The target was a DUF2007 domain-containing protein from Caproiciproducens galactitolivorans. Its site centred on a helix, flanked by a strand and a second helix. The binder was a nanobody, numbered sequentially along its chain. All structures and binding outcomes described here were computed, not measured.

Target sequence: MEPWSRSEVYVGYSNSTFQDICSLFEVNKIAYDYHVENQFSGMGRMQDRMAVTRENPDFENLYTIYVAKPDLKQAKRILEQANIQ

Starting nanobody: QVQLVESGGGLVQAGGSLRLSCAASGSTSGLSLMGWYRQAPGKQREVVATSFRSGIKYYADSVKGRFTISRDNDKNTVDLQMNNLKPEDTADYYCRAEVLLGIASREAYWGQGTQVTVSS

This is the structural model for those sequences.
């Protein structure tokens, strides 16, 4: 899915919420893409990254979910019905 | 590997109720979604209701207000209470579960199904 043809529908740090949204979109036959960015990967030594991860476990990864622009309204409705966001 | 065993299907008159139950066993660490799908003759399998470990629930529009999904995370069971049943609810009902494998990866498991027949 090309970046100019898609919209962000969710951004957050919870892996379980990210996975739940992916599953919800699959069961509703909504095509989606995602990106996972490790917030600590730009740090130097692995020992420093492991220490920061241990101290900040809830912020290690940022999860972004995208849907096609025509699907954005439906995708947001699904999330509202599931009380996500 | 996860095994899913359904129970509670049967024949019921329109307006009646049934309760389906599904128990998961085996390698259930990482179990996230448990839910119910159905397939009527000549139709594609469709989602009925899903329950996540977090307590998030989802229902298909056709069953909202009539069906209630409930989950016991300690027993790894998911139940579907079906009230005010209609002939169009007649289908094979399948339990489905997802197990988290990685940060963006899941594996699905299916039960063998239980038949629900709603007579007019």
């Amino acid at each position: 899915m090309e970046p100019w043809s898609r919209s962000e529908v969710y951004v957050g740090y919870s892996n379980s919420t990210f996975q739940d949204i992916c599953s919800l979109f699959e069961v509703n036959k909504i095509a989606y893409d995602y990106h996972v960015e490790n917030q600590f990967s730009g740090m130097g030594r692995m020992q420093d990254r492991m220490a920061v991860t241990r101290e900040n476990p809830d912020f290690e990864n940022l999860y972004t979910i995208y849907v096609a622009k025509p699907d954005l309204k439906q995708a947001k409705r699904i999330l509202e019905q599931a009380n996500i966001q | 590997q996860v095994q899913l065993v359904e129970s509670g299907g049967g024949l019921v008159q329109a307006g009646g109720s049934l309760r389906l139950s599904c128990a998961a066993s085996g390698s259930t660490s990482g179990l996230s979604l448990m839910g119910w799908y159905r397939q009527a003759p000549g139709k594609q399998r469709e989602v009925v209701a899903t329950s996540f470990r977090s307590g998030i629930k989802y229902y298909a529009d056709s069953v909202k207000g009539r069906f209630t999904i409930s989950r016991d995370n300690d027993k790894n069971t998911v139940d579907l209470q079906m009230n005010n049943l209609k002939p169009e609810d007649t289908a094979d009902y399948y339990c489905r579960a997802e197990v988290l494998l990685g940060i963006a990866s899941r594996e699905a498991y299916w039960g063998q199904g239980t038949q629900v027949t709603v007579s007019s």

The first mutant changed the binder's Arg106 to Tyr in CDR3. The arginine had hydrogen-bonded to the target's Gln19, Ser23 and Tyr32 and formed a salt bridge with Glu26. Predicted binding fell sharply, and the complex could not be modelled reliably. Tyrosine apparently offered no adequate substitute for that polar network.

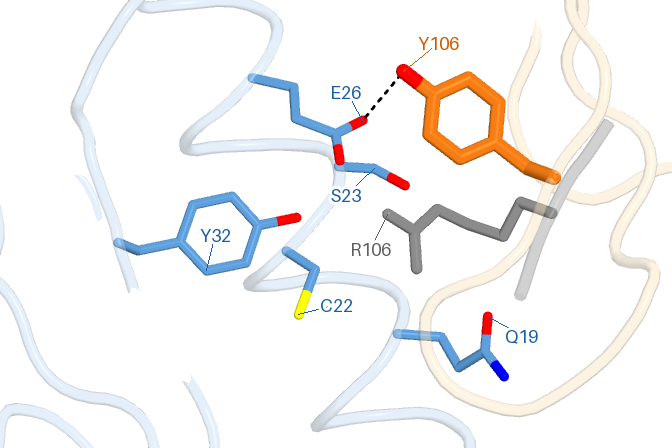
Arg106 to Tyr near the target's Gln19, Ser23, Glu26 and Tyr32, with the old side chain gray, the new one orange and target residues blue. Throughout, dashed lines are the polar contacts of just the one model drawn; the text counts only contacts that most of the models share.

Ala104 to Gly removed a CDR3 methyl group that had rested against the target's Phe18 and Tyr34. This mutant trailed the starting design by a wide predicted margin, and its placement was uncertain. Glycine probably sacrificed a close nonpolar fit while loosening the loop.

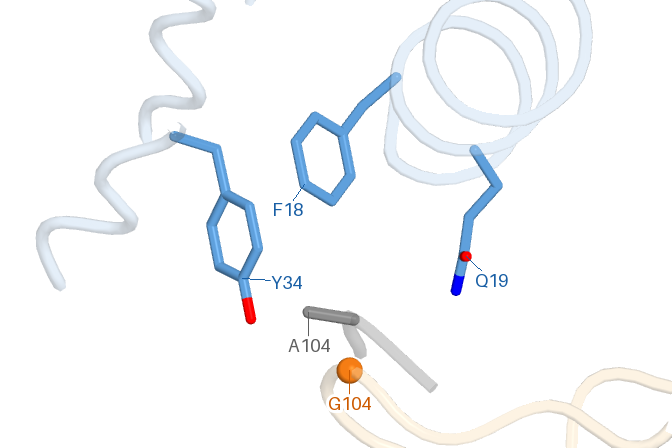
Ala104 to Gly, overlaid on the earlier pose, near the target's Phe18, Gln19 and Tyr34.

Gly102 to Asn added a side chain where the CDR3 backbone had hydrogen-bonded to the target's Gln19. Expected binding was much weaker than at the start, with no dependable pose. The loop may have needed glycine's conformational freedom.

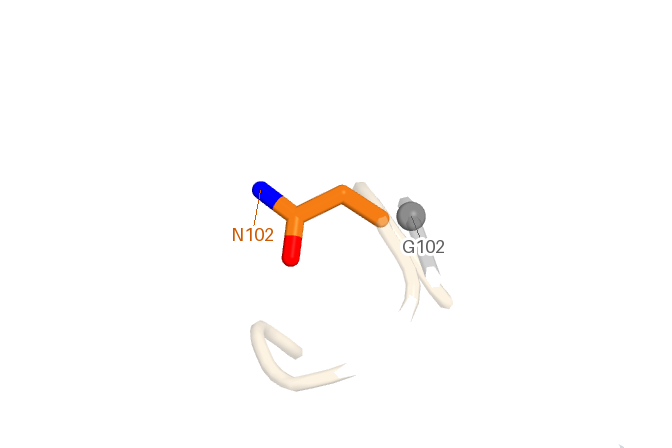
Gly102 to Asn, with no target residue close enough to draw.

Ile103 to Ser altered the next binder residue, which had packed against the target's Val36 and made backbone hydrogen bonds to Asn15 and Gln19. The prediction was a large regression, and no convincing complex emerged. Serine could in principle keep those backbone bonds, so the lost hydrophobic bulk was the likelier cause.

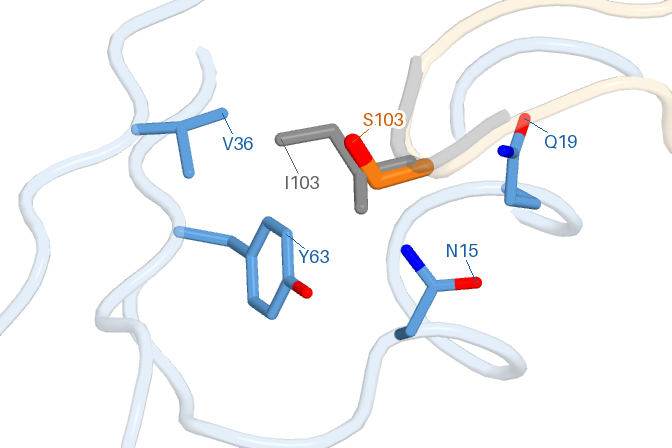
Ile103 to Ser near the target's Asn15, Gln19, Val36 and Tyr63.

Ser105 to Gln lengthened a CDR3 residue that had only grazed the target's Gln19. The mutation badly hurt modelled binding and left the pose unresolved. So slight a contact did not explain the loss.

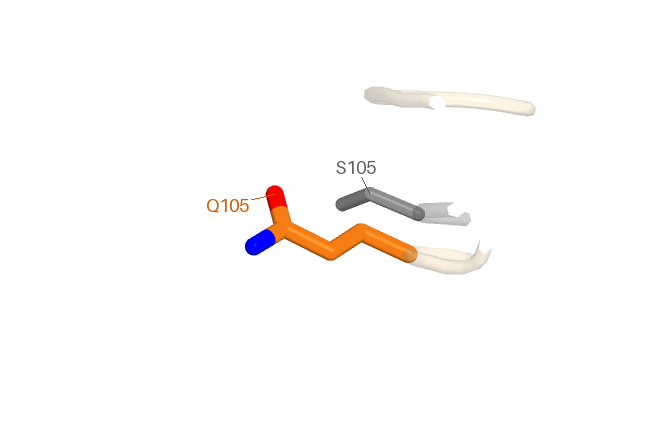
Ser105 to Gln, with no target residue within drawing range.

Arg106 to Phe again replaced the binder's link to Gln19, Ser23, Glu26 and Tyr32. It was predicted to make the nanobody far stickier toward the target, and this mutant became the best design so far. The ring lay against Gln19, Cys22, Ser23 and Glu26 on the central helix. The binder's Ile103 gained contact with Phe18 and Tyr34, and its Tyr58 with Gln81, while Gly102 and Ile103 lost their backbone hydrogen bonds to the target.

Nonpolar packing seemed to more than repay the lost polar bonds. Tyrosine differs only by a hydroxyl, which may have found neither room nor a partner here.

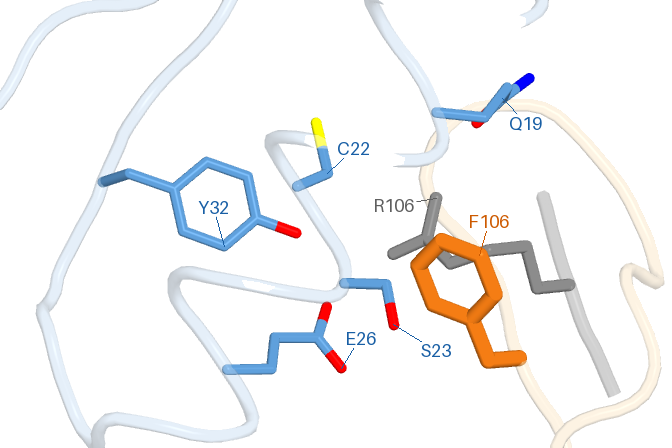
Arg106 to Phe near the target's Gln19, Cys22, Ser23, Glu26 and Tyr32.

With Phe106 carried forward, Ile56 to Leu reshaped a CDR2 side chain that had packed against the target's Asp20 and Ile84. Predicted binding dropped steeply, and the binder could not be placed with confidence. Since the two residues are isomers, the position of the branch probably mattered.

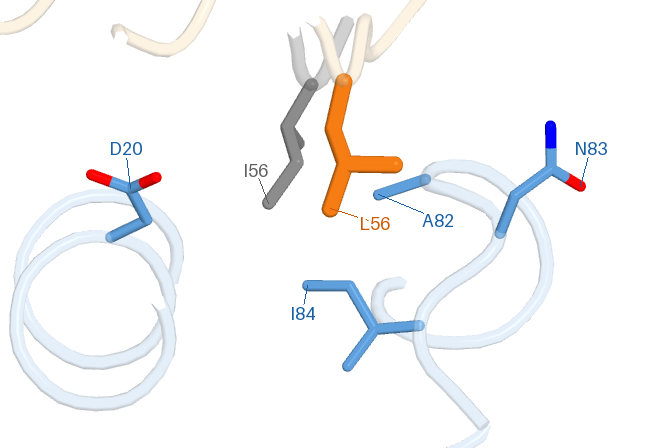
Ile56 to Leu, overlaid on the earlier pose, near the target's Asp20, Ala82, Asn83 and Ile84.

Leu100 to Arg put a charge in CDR3 where leucine had leaned on the target's Gln19. Computed binding lagged far behind the best design so far, without a trustworthy pose. A long, strongly hydrated side chain was presumably a poor replacement for compact nonpolar packing.

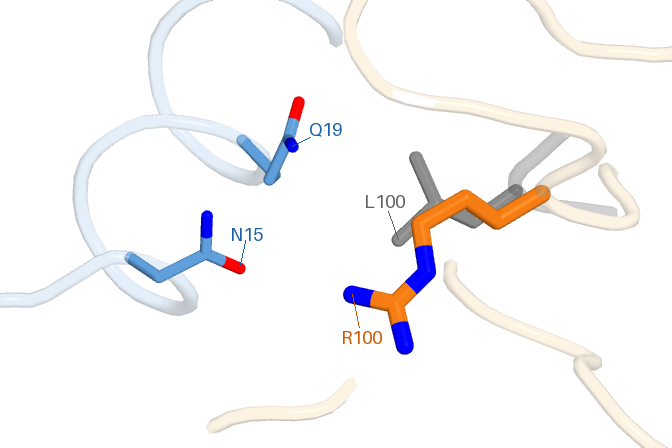
Leu100 to Arg, overlaid on the earlier pose, near the target's Asn15 and Gln19.

Ser54 to Leu replaced a CDR2 residue that had hydrogen-bonded to the target's Asp20. Binding was expected to be much weaker, and the model settled on no clear arrangement. Leucine lacks a hydroxyl and may also have crowded the carboxylate.

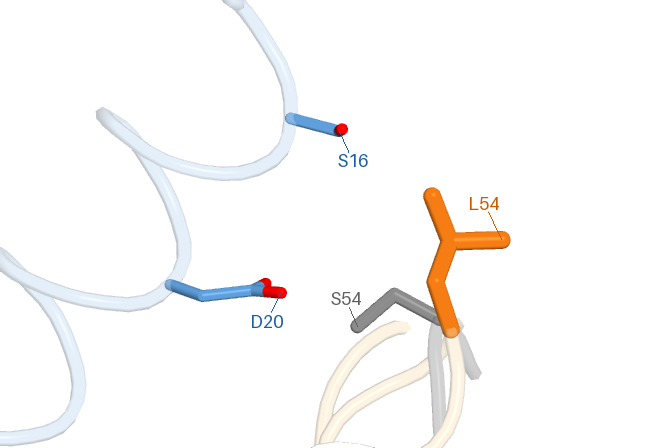
Ser54 to Leu, overlaid on the earlier pose, near the target's Ser16 and Asp20.

Phe106 to Leu exchanged the binder's ring on Gln19, Cys22, Ser23 and Glu26 for a branched side chain. This was a marked step back in predicted binding, with the pose in doubt. Hydrophobicity alone seemed insufficient, and the broad, flat ring probably covered the helix better.

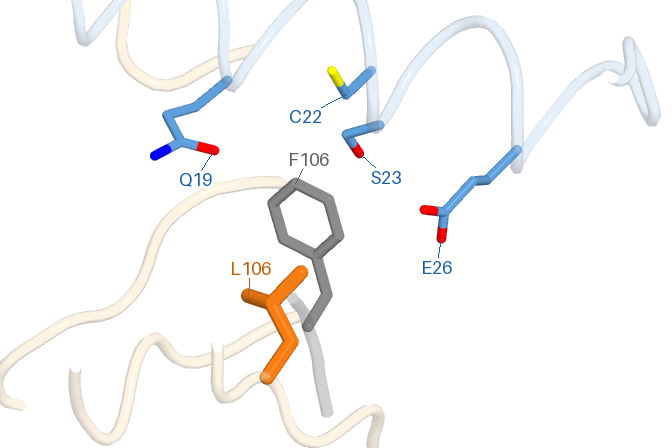
Phe106 to Leu, overlaid on the earlier pose, near the target's Gln19, Cys22, Ser23 and Glu26.

Lys57 to Ile removed a CDR2 charge that had just brushed the target's Gln81 and Ala82. Modelled binding was essentially unchanged, and the mutation was not kept. Isoleucine made the same faint contacts, suggesting that this side chain contributed little.

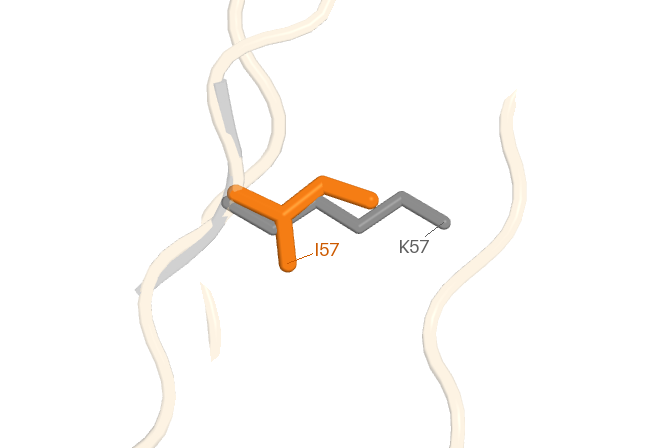
Lys57 to Ile, with no target residue near enough to show.

Ala104 to Leu enlarged a binder residue that by then sat against the target's Cys22 and Tyr34, its backbone hydrogen-bonded to Gln19. The nanobody was predicted to become far less sticky, and no reliable complex formed in the model. The space that held a methyl group was probably too tight for leucine.

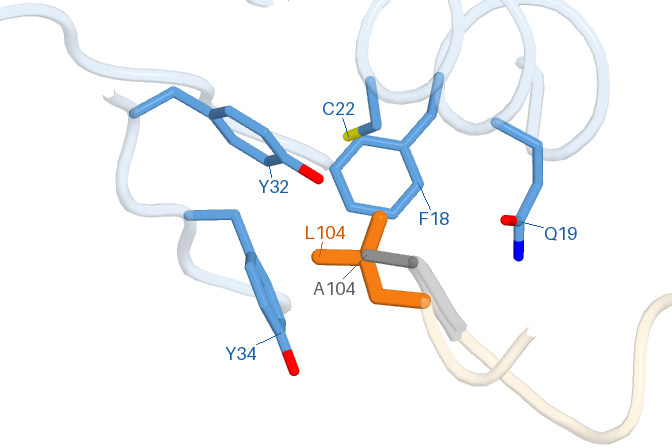
Ala104 to Leu near the target's Phe18, Gln19, Cys22, Tyr32 and Tyr34.

Leu33 to Ala shortened a CDR1 residue in marginal contact with the target's Ser23 and Val27. Predicted binding went down heavily. Alanine still skimmed Ser23 but no longer reached Val27, and the binder's Ala104 gained contact with Phe18 while losing its backbone bond to Gln19. That distant shift suggested that Leu33 helped to position CDR3.

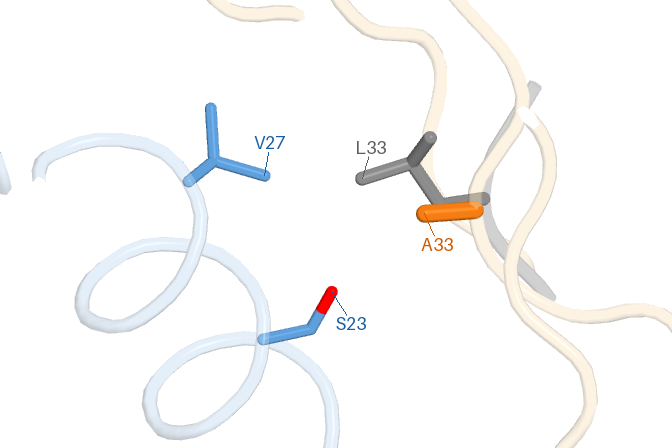
Leu33 to Ala near the target's Ser23 and Val27.

Ile56 to His set a polar ring where the binder had met Asp20 and Ile84. The mutant fell well short of the best design so far in computed binding, and its docking was uncertain. As with leucine, the loss of isoleucine's particular shape was a plausible cause.

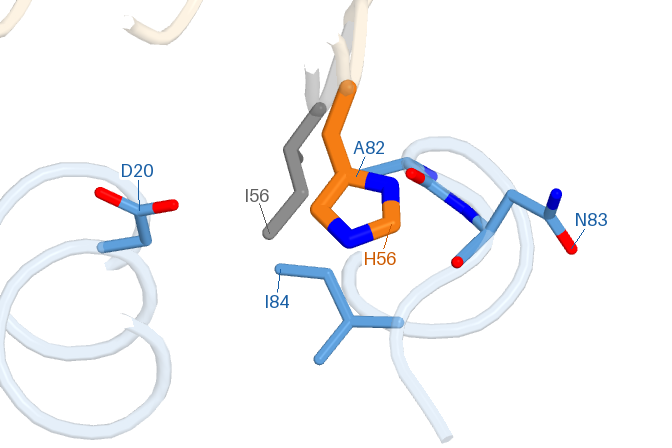
Ile56 to His near the target's Asp20, Ala82, Asn83 and Ile84.

Ala104 to Ser added a hydroxyl to the binder's methyl group beside Cys22 and Tyr34. Expected binding was far weaker, again without a credible pose. Together with glycine and leucine, this pointed to a niche suited to something both small and nonpolar.

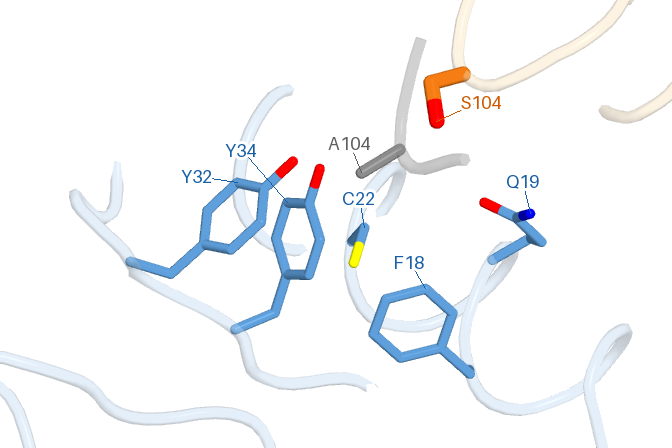
Ala104 to Ser, overlaid on the earlier pose, near the target's Phe18, Gln19, Cys22, Tyr32 and Tyr34.

Phe52 to Tyr added a hydroxyl to a CDR2 ring lying on the target's Asp20, Ser23 and Leu24. The prediction was a clear improvement, and the mutation was kept. Tyrosine preserved the packing and added hydrogen bonds to Ser23 and the backbone of Leu24. At the target's Gln81, a hydrogen bond from the binder's Asp61 gave way to one from the backbone of Tyr59. The gain probably came from giving a well-seated ring a polar group with partners in reach.

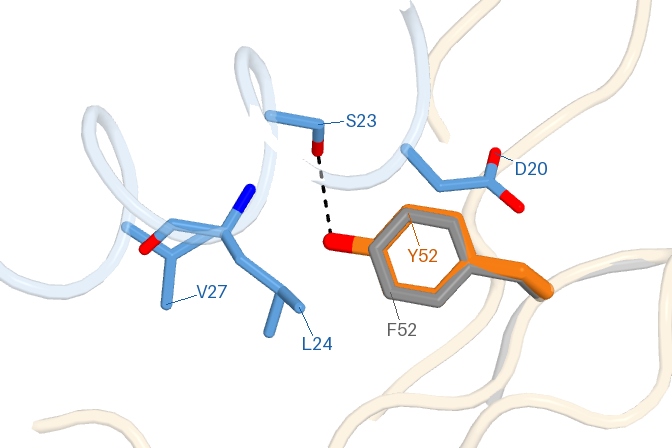
Phe52 to Tyr near the target's Asp20, Ser23, Leu24 and Val27.

The best design overall combined Arg106 to Phe with Phe52 to Tyr. Its interface was modelled with confidence, and its predicted binding far exceeded that of the starting nanobody.

Final sequence: QVQLVESGGGLVQAGGSLRLSCAASGSTSGLSLMGWYRQAPGKQREVVATSYRSGIKYYADSVKGRFTISRDNDKNTVDLQMNNLKPEDTADYYCRAEVLLGIASFEAYWGQGTQVTVSS

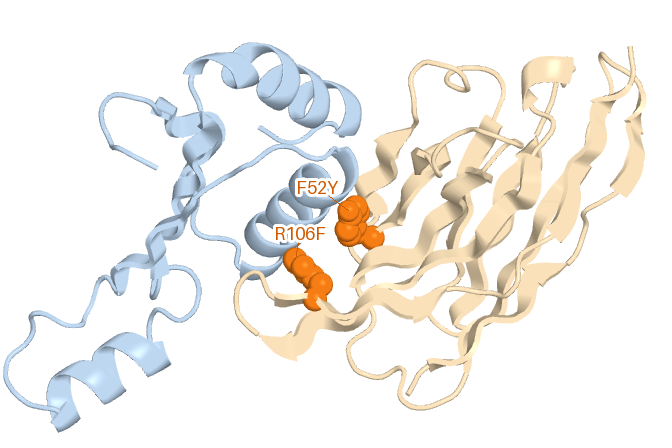
The final complex, with the target pale blue, the binder pale orange and the mutated side chains as orange spheres.

The predictions favored two aromatic binder residues on the target's central helix: phenylalanine at 106 over Cys22 and its neighbours, and tyrosine at 52, hydrogen-bonded to Ser23 and Leu24. Around them they favored a small nonpolar Ala104, hydrophobic Leu100 and Ile103, a β-branched Ile56 against Ile84, and the Ser54 hydroxyl for Asp20. The binder's Val47, Tyr58, Lys64 and Glu98 also contacted the target, but were never varied.

The models disfavored tyrosine or leucine at 106, every replacement tried at 56 and 104, and exchanges between polar and nonpolar side chains at 54, 100 and 103. Sparse contact did not make a position free to change: Lys57 tolerated isoleucine, but the predictions favored leaving Leu33, Gly102 and Ser105 as they were.